# Aromatics Beside Charges: Questions on a Minibinder for an Aerobactin-Synthesis Domain

The target is the aerobactin siderophore biosynthesis IucA/IucC-like C-terminal domain-containing protein from Pontibacillus. Proteins of this family help build siderophores, small molecules that bacteria use to capture iron.

Target sequence: MNLTLDEVDVLDHYFRYYHPTYHDGEQRVEEISLDAFRDVNQFKEILEQVSSFINSDSQRATASMITKRLGYYFVTGMLAPMTLYSKLPVVEVEDKKLIRLDDHKKWFPKWSNESYRSLSIPKSAREKSVKHHFTVLIETMVLPIFTTVHRVTSLPMKIMWENFATYVYWFYEQFAYEIVQKAQANTVLCDYQAIRGIEGKVFQQKQNPITQFALRKEKGKEKRLFCCLTYQLNNEHTYCKVCPLLKN

The binder is a minibinder of 66 residues, and its starting sequence is the first working design.

Starting binder: MRKFRDIPALLRYASKMMRRYGYSEEEVERAKRIVRKDPENAFILQERLNEALLDGVLDLKPFLRR

Co-folded model of the target and the binder:
């Protein structure tokens, strides 16, 4: 069952998700196929263009920022429809685009599922379906993209995994509960638990990064383990709230 | 022109984020009054929260003067 226009309306409202008709009067200043992020030469071009746009002299810092945006989109574009609507967007990189409108001064395009195709989750097989969807998302979309970013920039994979994990926690530990009905709260918790139960080998890691960084937070360690390099992108070099470089 | 879908949910979320970033309870209550007085401010507040989510820094000083 495809995503309905009402469901896409909610996603556009809360997240950077492209609704097919709400932006007809806005000029698209940039369109980037998600497939381009898996290609070394195309990603080099994207990286140059984004670095120029944000006036960055650090390609690694720009790349880290890009993977924070992508981590946000992997959550809001692929996981939120699963948890909110029990619909699994097709995990096909060719079906995904980033669309930048002239509505934001920062590099913060909207995510587009071009076809809105999705599969409904069988009631009796939810945990298995969630684990499979996330596994396919990691193996076919996230990991190849992060690998390309690493090859081009030497940005450590562990920074990119923590960039992604940060938005998983934001959604599943906080934001989802602000927008679901009380009856859906258990679904949010169960989907989060299913994601944390996935083996590390899916990520080509010893331990699932989602679980690794969640356990650190549960032990009271508020700061990120690895700096996301965002401080290098602003003139004041202001550290984010959770930056490990920030002195107490 | 779209209306803001769920102002109560926004204000609950904004309160949590503002406290996390060190804003006082007085500043949290002021942000709520700004949105309640003019619901169009909800879009501005949401944009600032999204920027903080991605950049790790929440600057609401200009917003709190509205």
């Amino acid at each position: 069952m495809n995503l309905t226009l009402d469901e896409v309306d909610v996603l556009d409202h809360y997240f950077r998700y492209y609704h097919p008709t709400y932006h007809d009067g806005e000029q698209r200043v940039e369109e980037i196929s998600l497939d381009a992020f898996r290609d070394v030469n195309q990603f080099k071009e994207i990286l140059e263009q984004v670095s120029s746009f944000i006036n960055s002299d650090s390609q690694r810092a720009t790349a880290s920022m890009i993977t924070k945006r992508l981590g946000y989109y992997f959550v809001t574009g692929m996981l939120a429809p699963m948890t909110l609507y029990s619909k699994l967007p097709v995990v096909e990189v060719e079906d995904k685009k980033l669309i930048r409108l002239d509505d934001h001064k920062k590099w913060f395009p909207k995510w587009s599922n071009e076809s809105y195709r999705s599969l409904s989750i069988p009631k009796s097989a939810r945990e298995k379906s969630v684990k499979h969807h996330f596994t396919v998302l990691i193996e076919t979309m996230v990991l190849p993209i992060f690998t390309t970013v690493h090859r081009v920039t030497s940005l450590p994979m562990k920074i990119m995994w923590e960039n992604f994990a940060t938005y998983v926690y934001w959604f599943y530990e906080q934001f989802a509960y602000e927008i679901v009905q009380k009856a859906q709260a258990n679904t949010v918790l169960c989907d989060y638990q299913a994601i944390r139960g996935i083996e590390g080998k899916v990520f080509q890691q010893k331990q699932n990064p989602i679980t690794q960084f969640a356990l650190r937070k549960e032990k009271g360690k508020e700061k990120r383990l690895f700096c996301c390099l965002t401080y290098q992108l602003n003139n004041e070099h202001t550290y984010c709230k959770v930056c490990p470089l920030l002195k107490n | 022109m779209r209306k803001f879908r769920d102002i109560p949910a926004l204000l609950r979320y904004a309160s949590k984020m503002m406290r996390r970033y060190g804003y006082s309870e007085e500043e949290v209550e002021r942000a709520k009054r700004i949105v309640r007085k003019d619901p169009e401010n909800a879009f501005i507040l949401q944009e600032r929260l999204n920027e903080a989510l991605l950049d790790g820094v929440l600057d609401l000083k200009p917003f709190l003067r509205r």

The site poses a mixed chemical problem. Its aromatic side chains, among them Tyr14, Tyr72, Phe108, Tyr167, Trp170 and Phe175, invite nonpolar packing. Close by are acidic residues (Asp6, Asp9, Asp12, Glu178, Glu222) and basic ones (Arg16, Lys68, Arg69, Lys106, Lys241). A binder has to cover the first group without leaving the charges of the others unanswered.

The starting binder meets the site with an N-terminal loop, helix 1 and helix 3. The loop lies near the target's Asp9 and His13, helix 1 runs past Gln174 and Glu178, and helix 3 sets Leu53 and Leu54 among the aromatics.

Every structure here is computed, and every effect on binding is a computer's forecast, not a measurement. Each variant below is compared with the working design of that moment, which is replaced only when a variant is predicted to do better.

## p.Phe4Pro with p.Tyr21Phe

Please excuse the basic question, but what do p.Phe4Pro, in the binder's N-terminal loop, and p.Tyr21Phe, on helix 1, do to affinity for the target? Together they raise it, by prediction, and the pair becomes the working design. Phe4 packs against the target's His13, while Pro4 only grazes it. At position 21, both the old ring and the new one pack against the target's Lys241, so the lost hydroxyl costs no listed contact. Elsewhere, binder Asp6 gains a hydrogen bond to Tyr14, but Glu51 loses its packing on His104. These contacts do not clearly explain the gain, and nothing here divides it between the two changes.

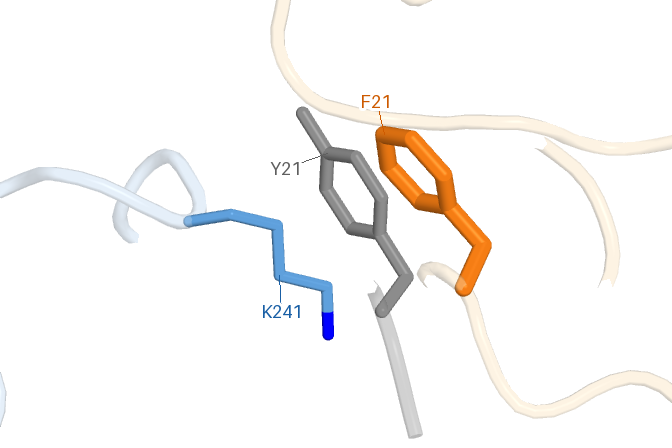
Close-up of p.Tyr21Phe beside the target's Lys241, with the old side chain in gray, the new one in orange and the target in blue. Dashes in these pictures mark polar contacts in a single prediction; the text follows the consensus of the predictions, so the two can differ.

## p.Pro4Thr with p.Leu54Gln

Could p.Pro4Thr in the loop and p.Leu54Gln on helix 3 weaken the interaction with the target? Yes, the model expects them to weaken it greatly, so the working design stays. Leu54 packs among the target's Arg69, Tyr72, Phe108 and Tyr167. Gln54 keeps the backbone hydrogen bond to Lys68 and adds side-chain hydrogen bonds to Arg69 and Tyr167, but it no longer packs on Tyr72. Thr4 has no steady contact, and binder Arg5 loses its salt bridge with the target's Asp6. A likely reason is that a polar side chain pays a price for being buried among aromatics, although the change at position 4 may contribute.

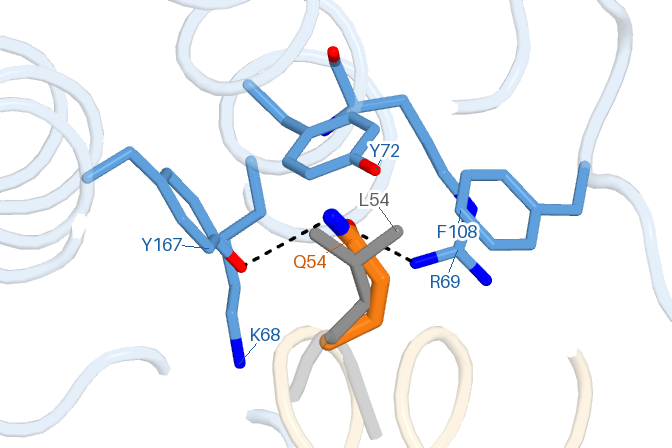
Close-up of p.Leu54Gln with the target's Lys68, Arg69, Tyr72, Phe108 and Tyr167.

## p.Gln46Met

Is binding better after p.Gln46Met on helix 3, or not? Better, yes, according to the prediction, and Met46 enters the working design. Gln46 makes a hydrogen bond to the backbone of the target's Tyr14 and packs on that residue. Met46 gives up the hydrogen bond, keeps the packing and extends it to Phe175. Because this is a single change, the gain belongs to it. The probable reason is that a nonpolar side chain suits the neighboring aromatic rings better than an amide does.

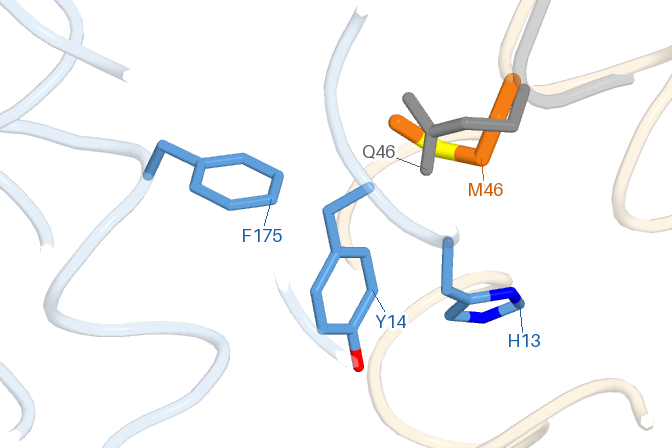
Close-up of p.Gln46Met with the target's His13, Tyr14 and Phe175.

## p.Arg12Leu with p.Leu53Phe

What do p.Arg12Leu on helix 1 and p.Leu53Phe on helix 3 do to affinity for the target? They are predicted to reduce it sharply, and neither is kept. Arg12 forms a salt bridge with the target's Glu178 and a hydrogen bond to its backbone; Leu12 has no steady contact at all. Phe53 still packs on Tyr167 and Trp170 and keeps the backbone hydrogen bond to Tyr167, but it loses Tyr72. Leaving Glu178 without its positive partner may account for part of the drop. The share due to the larger side chain at position 53 cannot be separated.

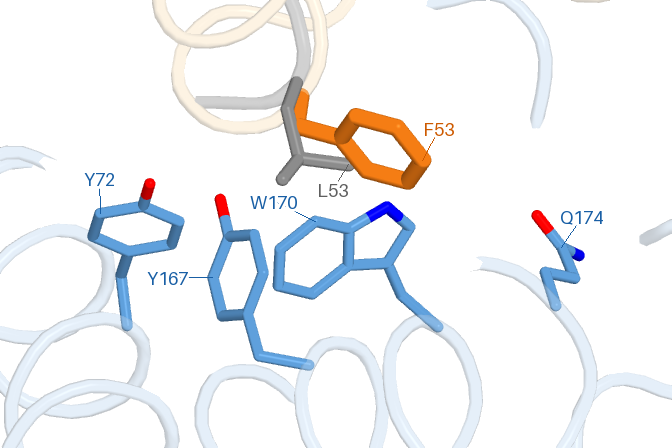
Close-up of p.Leu53Phe with the target's Tyr72, Tyr167, Trp170 and Gln174.

## p.Pro4Leu with p.Glu51Tyr

Could p.Pro4Leu in the loop and p.Glu51Tyr on helix 3 weaken the interaction with the target? Yes, they probably do, by a plain margin in the prediction, so the working design is unchanged. Tyr51 packs on the target's Lys106 and Phe108, just as Glu51 does, while Leu4 makes no steady contact. Binder Arg5 also loses its backbone hydrogen bond to His13. One possible reason is that tyrosine brings no negative charge to the neighborhood of Lys106, but the paired change keeps this uncertain.

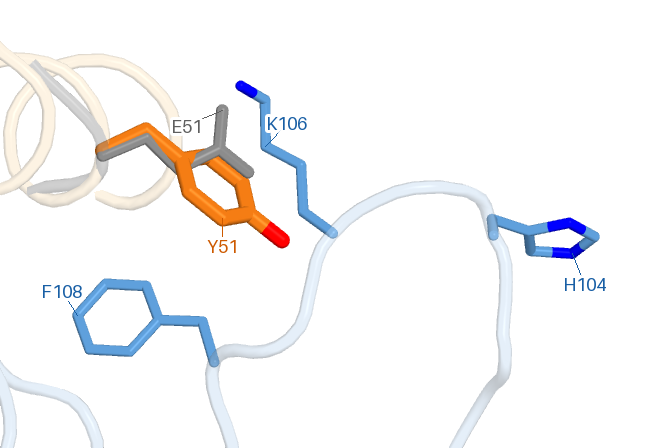
Close-up of p.Glu51Tyr with the target's His104, Lys106 and Phe108.

## p.Arg20Gln with p.Asn50Asp

Is binding better after p.Arg20Gln on helix 1 and p.Asn50Asp on helix 3, or not? Not; it is predicted to be much worse, and the working design stands. Arg20 forms a salt bridge with the target's Glu222, whereas Gln20 turns to Lys241, with packing and a backbone hydrogen bond. Asn50 makes hydrogen bonds to Tyr72 and to the backbone of Tyr14. Asp50 makes neither and keeps only its packing on Phe108. The loss of polar partners at both positions fits the result, but it does not show which change matters more.

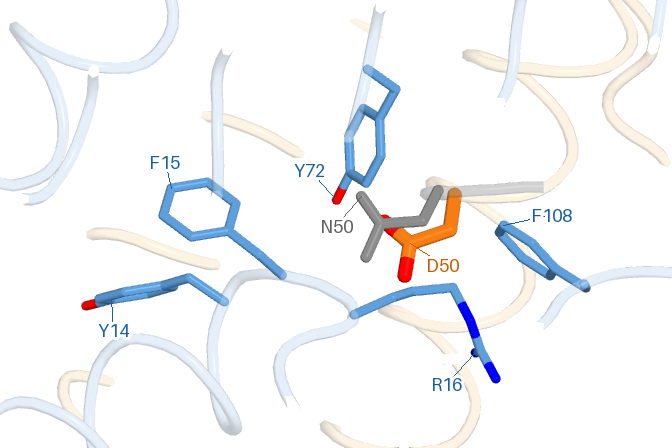
Close-up of p.Asn50Asp with the target's Tyr14, Phe15, Arg16, Tyr72 and Phe108.

## p.Arg12Lys with p.Phe21Pro

What do p.Arg12Lys and p.Phe21Pro, both on helix 1, do to affinity for the target? They lower it by a large amount in the model, and both are dropped. Lys12 keeps the positive charge but makes only glancing contact with the target's Glu178, losing the salt bridge and the hydrogen bond to its backbone. Pro21 likewise has little left of the packing on Lys241. It seems that positive charge alone is not enough to hold Glu178 from position 12, though proline's effect is mixed into the same result.

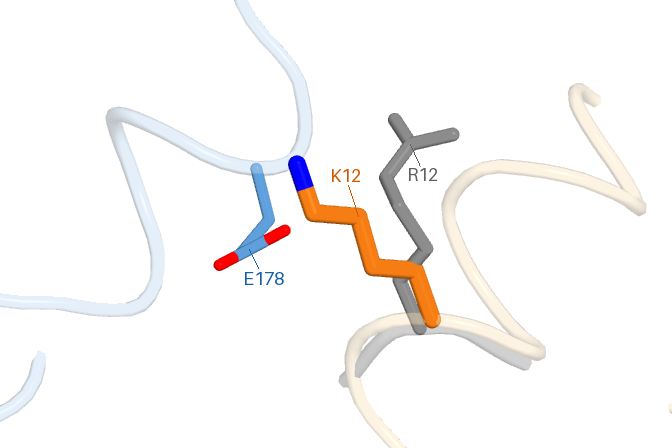
Close-up of p.Arg12Lys with the target's Glu178.

## p.Tyr13Phe with p.Asn50Leu

Could p.Tyr13Phe on helix 1 and p.Asn50Leu on helix 3 weaken the interaction with the target? Yes, severely, if the prediction holds, and the working design is retained. Tyr13 makes a hydrogen bond to the target's Trp170 and packs on Gln174, Phe175 and Glu178. Phe13 keeps Phe175 and packs on Trp170, but the hydrogen bond is gone. Leu50 packs on Arg16, Tyr72 and Phe108, yet loses Asn50's hydrogen bonds to Tyr72 and to the backbone of Tyr14. Both changes remove polar groups that had partners, a reasonable explanation that still leaves their shares unknown.

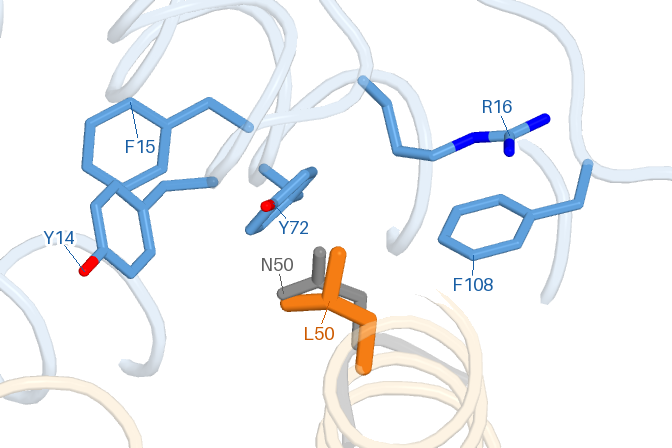
Close-up of p.Asn50Leu with the target's Tyr14, Phe15, Arg16, Tyr72 and Phe108.

## p.Leu54Thr

Is binding better after p.Leu54Thr on helix 3, or not? Not; it is predicted to be plainly worse, and Leu54 remains. In the working design, Leu54 packs on the target's Lys68, Arg69, Tyr72, Phe108 and Tyr167. Thr54 packs only on Tyr72 and Tyr167, although it keeps the backbone hydrogen bond to Lys68 and adds one to Arg69. With no second change to confuse matters, the loss belongs to this position. Threonine is smaller and more polar, which probably leaves the nonpolar contact underfilled.

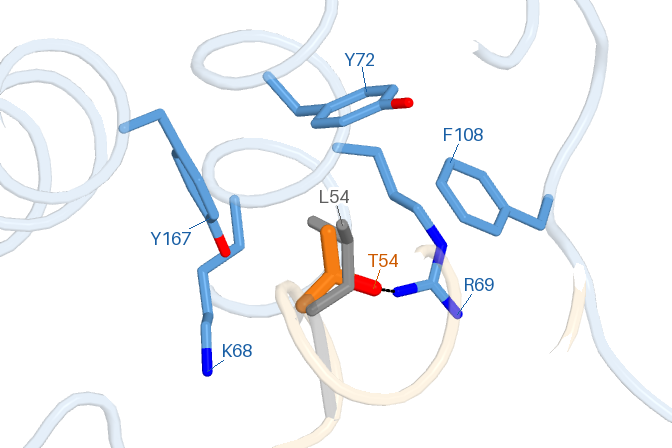
Close-up of p.Leu54Thr with the target's Lys68, Arg69, Tyr72, Phe108 and Tyr167.

## p.Phe21Leu with p.Glu47Leu

What do p.Phe21Leu on helix 1 and p.Glu47Leu on helix 3 do to affinity for the target? The forecast is a large reduction, so neither is carried forward. Leu21 has no steady contact, where Phe21 packs on the target's Lys241. Glu47 forms a salt bridge with Arg16, despite sitting near the like-charged Asp103; Leu47 packs on Arg16 and Phe108 instead. Packing may be a poor substitute for the lost charge pair, but the change at position 21 leaves that open.

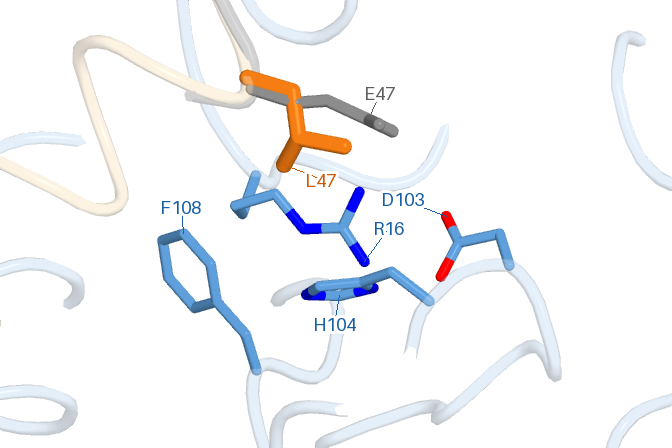
Close-up of p.Glu47Leu with the target's Arg16, Asp103, His104 and Phe108.

## p.Lys16Ile with p.Glu51Asp

Could p.Lys16Ile on helix 1 and p.Glu51Asp on helix 3 weaken the interaction with the target? Yes, and by a wide margin in the model; the working design does not move. Ile16 still packs on the target's Glu178 but cannot form Lys16's salt bridge with it. Asp51 keeps the negative charge of Glu51, yet barely reaches Lys106 and Phe108, probably because its side chain is shorter. Binder Phe43 also loses its packing on His13. The two changes cannot be ranked.

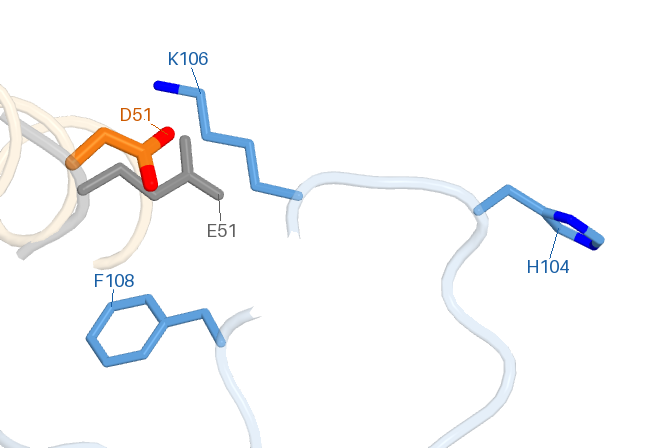
Close-up of p.Glu51Asp with the target's His104, Lys106 and Phe108.

## p.Glu47Gln with p.Leu54Met

Is binding better after p.Glu47Gln and p.Leu54Met, both on helix 3, or not? Not; the prediction is far worse, and both are left out. Gln47 has only slight contact with the target's Arg16, where Glu47 has a salt bridge. Met54 keeps the backbone hydrogen bond to Lys68 and the packing on Arg69, Tyr72, Phe108 and Tyr167, losing only the packing on Lys68. With position 54 so little altered on paper, the neutralized charge at position 47 is a plausible cause, not a proven one.

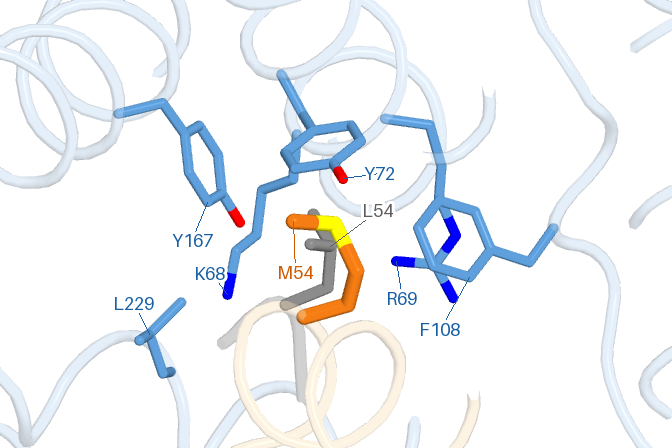
Close-up of p.Leu54Met with the target's Lys68, Arg69, Tyr72, Phe108, Tyr167 and Leu229.

## p.Tyr13Asn

What does p.Tyr13Asn on helix 1 do to affinity for the target? It cuts it heavily, by prediction, and Tyr13 stays. Tyr13 joins a hydrogen bond to the target's Trp170 with packing on Gln174, Phe175 and Glu178. Asn13 retains only the packing on Phe175. This change stands alone, so the loss can be assigned to it. Asparagine is smaller and has no aromatic ring, which likely explains why so little of the contact survives.

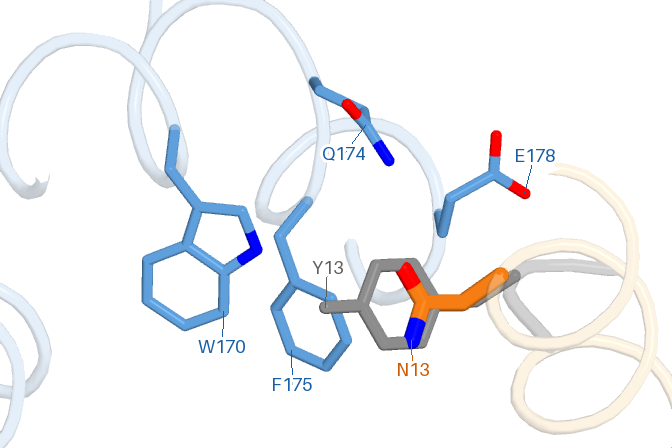
Close-up of p.Tyr13Asn with the target's Trp170, Gln174, Phe175 and Glu178.

## p.Met46Ile with p.Leu54Tyr

Could p.Met46Ile and p.Leu54Tyr, both on helix 3, weaken the interaction with the target? Yes, the model expects much weaker binding, and the working design is kept. Ile46 packs on the target's His13 and Tyr14 but loses Phe175. Tyr54 keeps its backbone hydrogen bond to Lys68 and packs on Met65 and Arg69, giving up Tyr72, Phe108 and Tyr167. Binder Asp55 also loses its salt bridge with Arg69. Tyrosine may simply be too large for the space leucine fills, though position 46 changes at the same time.

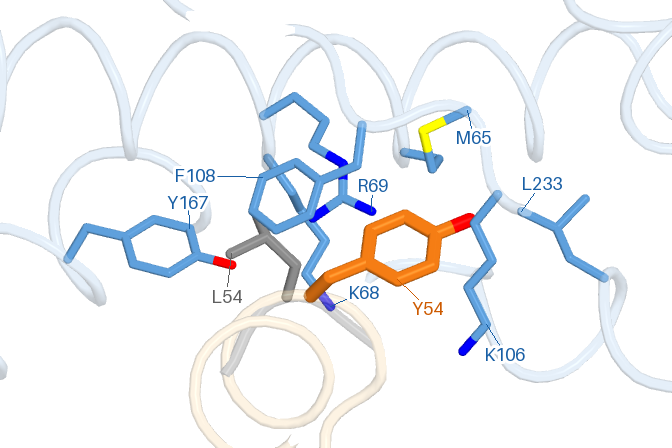
Close-up of p.Leu54Tyr with the target's Met65, Lys68, Arg69, Lys106, Phe108, Tyr167 and Leu233.

## p.Asp6Asn with p.Ala42Ser

Is binding better after p.Asp6Asn in the loop and p.Ala42Ser on helix 3, or not? Better, yes, in the prediction, and both changes join the working design. Binder Asp6 barely meets the target's Tyr14; Asn6 makes hydrogen bonds to Tyr14 and to the backbone of Ile179. Ala42 has slight contact with His13, and Ser42 adds a hydrogen bond to it. Binder Leu10 now packs on His13, Tyr14 and Phe175, while Arg5 loses packing on Asp9 and His13. New polar contacts at both positions offer a sensible reason, but the gain belongs to the pair.

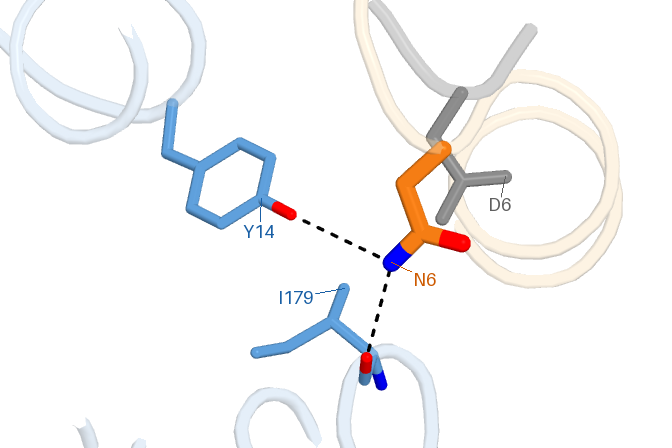
Close-up of p.Asp6Asn with the target's Tyr14 and Ile179.

## p.Glu51Leu with p.Leu54Trp

What do p.Glu51Leu and p.Leu54Trp, both on helix 3, do to affinity for the target? They are predicted to lower it drastically, and the working design holds. Glu51 has a hydrogen bond to the target's His104 and packs on Lys106 and Phe108; Leu51 keeps only Phe108. Trp54 retains the backbone hydrogen bond to Lys68 and packs on Arg69, Tyr72, Tyr73 and Phe108, but loses Tyr167. Lost polarity at position 51 and excess bulk at position 54 could each contribute, and this variant does not separate them.

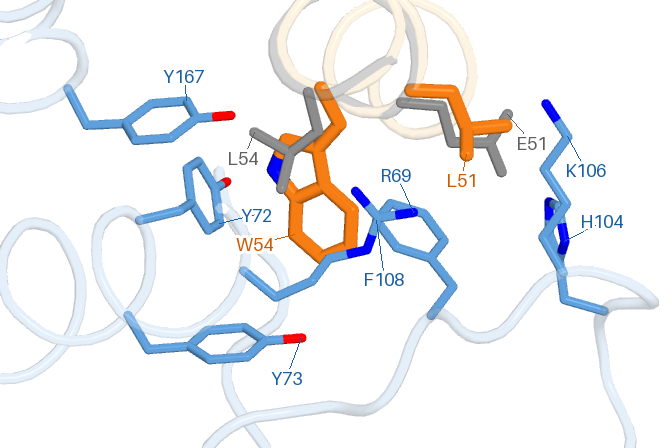
Close-up of p.Leu54Trp and p.Glu51Leu with the target's Arg69, Tyr72, Tyr73, His104, Lys106, Phe108 and Tyr167.

## p.Phe21Met

Could p.Phe21Met on helix 1 weaken the interaction with the target? Unlikely; it is expected to stay about the same, and Phe21 remains in the working design. Phe21 touches the target's Lys241 only lightly here, and Met21 does likewise. One nonpolar side chain replaces another at a marginal contact, which fits the lack of any clear effect.

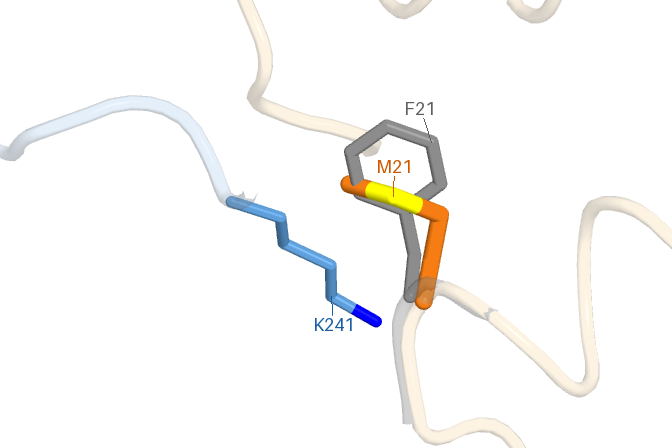
Close-up of p.Phe21Met with the target's Lys241.

## p.Arg5Tyr

Is binding better after p.Arg5Tyr in the N-terminal loop, or not? Not better; it is predicted to be essentially unchanged, so Arg5 is kept. Arg5 forms salt bridges with the target's Asp6 and Asp9. Tyr5 loses them but keeps the packing on Val10 and the backbone hydrogen bond to His13. Meanwhile, binder Arg12 gains a salt bridge with Glu178. That new charge pair may offset some of the loss, but the contacts do not settle the matter.

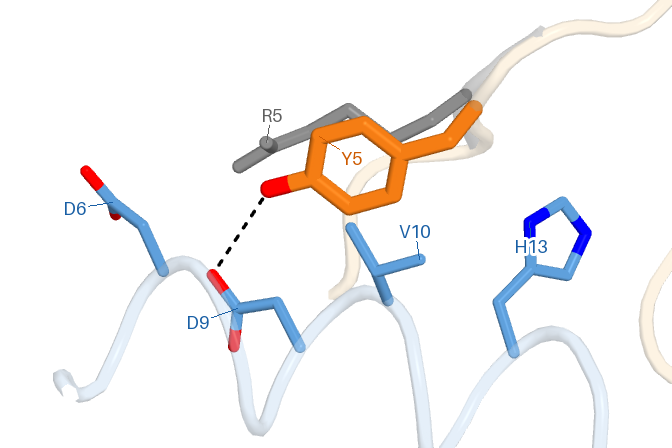
Close-up of p.Arg5Tyr with the target's Asp6, Asp9, Val10 and His13.

## The design that emerges

The best design overall carries p.Phe4Pro, p.Asp6Asn, p.Tyr21Phe, p.Ala42Ser and p.Gln46Met. It is predicted to bind far better than the starting binder, and its modelled interface is confident.

Final binder: MRKPRNIPALLRYASKMMRRFGYSEEEVERAKRIVRKDPENSFILMERLNEALLDGVLDLKPFLRR

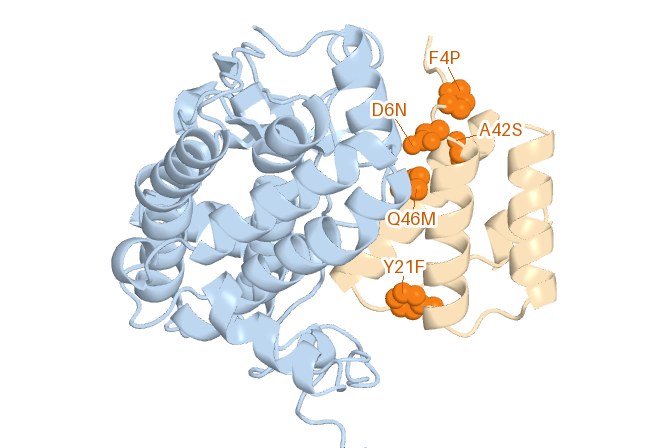
The whole final complex, with the target in pale blue, the binder in pale orange and the side chains that differ from the start as orange spheres.

## What does this target want from a binder?

The predictions favor a nonpolar center on helix 3, framed by matched polar and charged contacts. Leu54 is the clearest case. Threonine alone is worse there, and glutamine, methionine, tyrosine and tryptophan all appear in variants that lose, each alongside another change. Leucine's size and nonpolar character seem to suit the space between Tyr72, Phe108 and Tyr167. At position 46, methionine beats glutamine beside Tyr14 and Phe175. Leu53 is best left alone, on the thinner evidence of one paired variant.

On helix 1, Tyr13 needs both its ring and its hydroxyl, as far as the predictions show: asparagine alone fails badly, and phenylalanine fails in a pair. Asn50 on helix 3 is favored for its hydrogen bonds to Tyr72 and the backbone of Tyr14.

Charge should be matched to the target's. Lys16 faces Glu178, Arg20 faces Glu222 and Glu47 faces Arg16, while Glu51 sits by His104 and Lys106. Changes at all these positions accompany losses, but always in pairs, so the individual costs remain uncertain. The same doubt applies to Arg12, whose contact with Glu178 comes and goes. A salt bridge is not automatically essential, since Arg5 can become tyrosine with little predicted effect.

Near Tyr14, His13 and Ile179, small polar residues such as Asn6 and Ser42 are favored as a pair. Position 21 accepts phenylalanine or methionine about equally, and proline at position 4 belongs to a winning pair without proof of its own share. Above all, the predictions advise against putting polar or oversized side chains at position 54, and against trading a matched charge or hydrogen bond for nonpolar packing alone.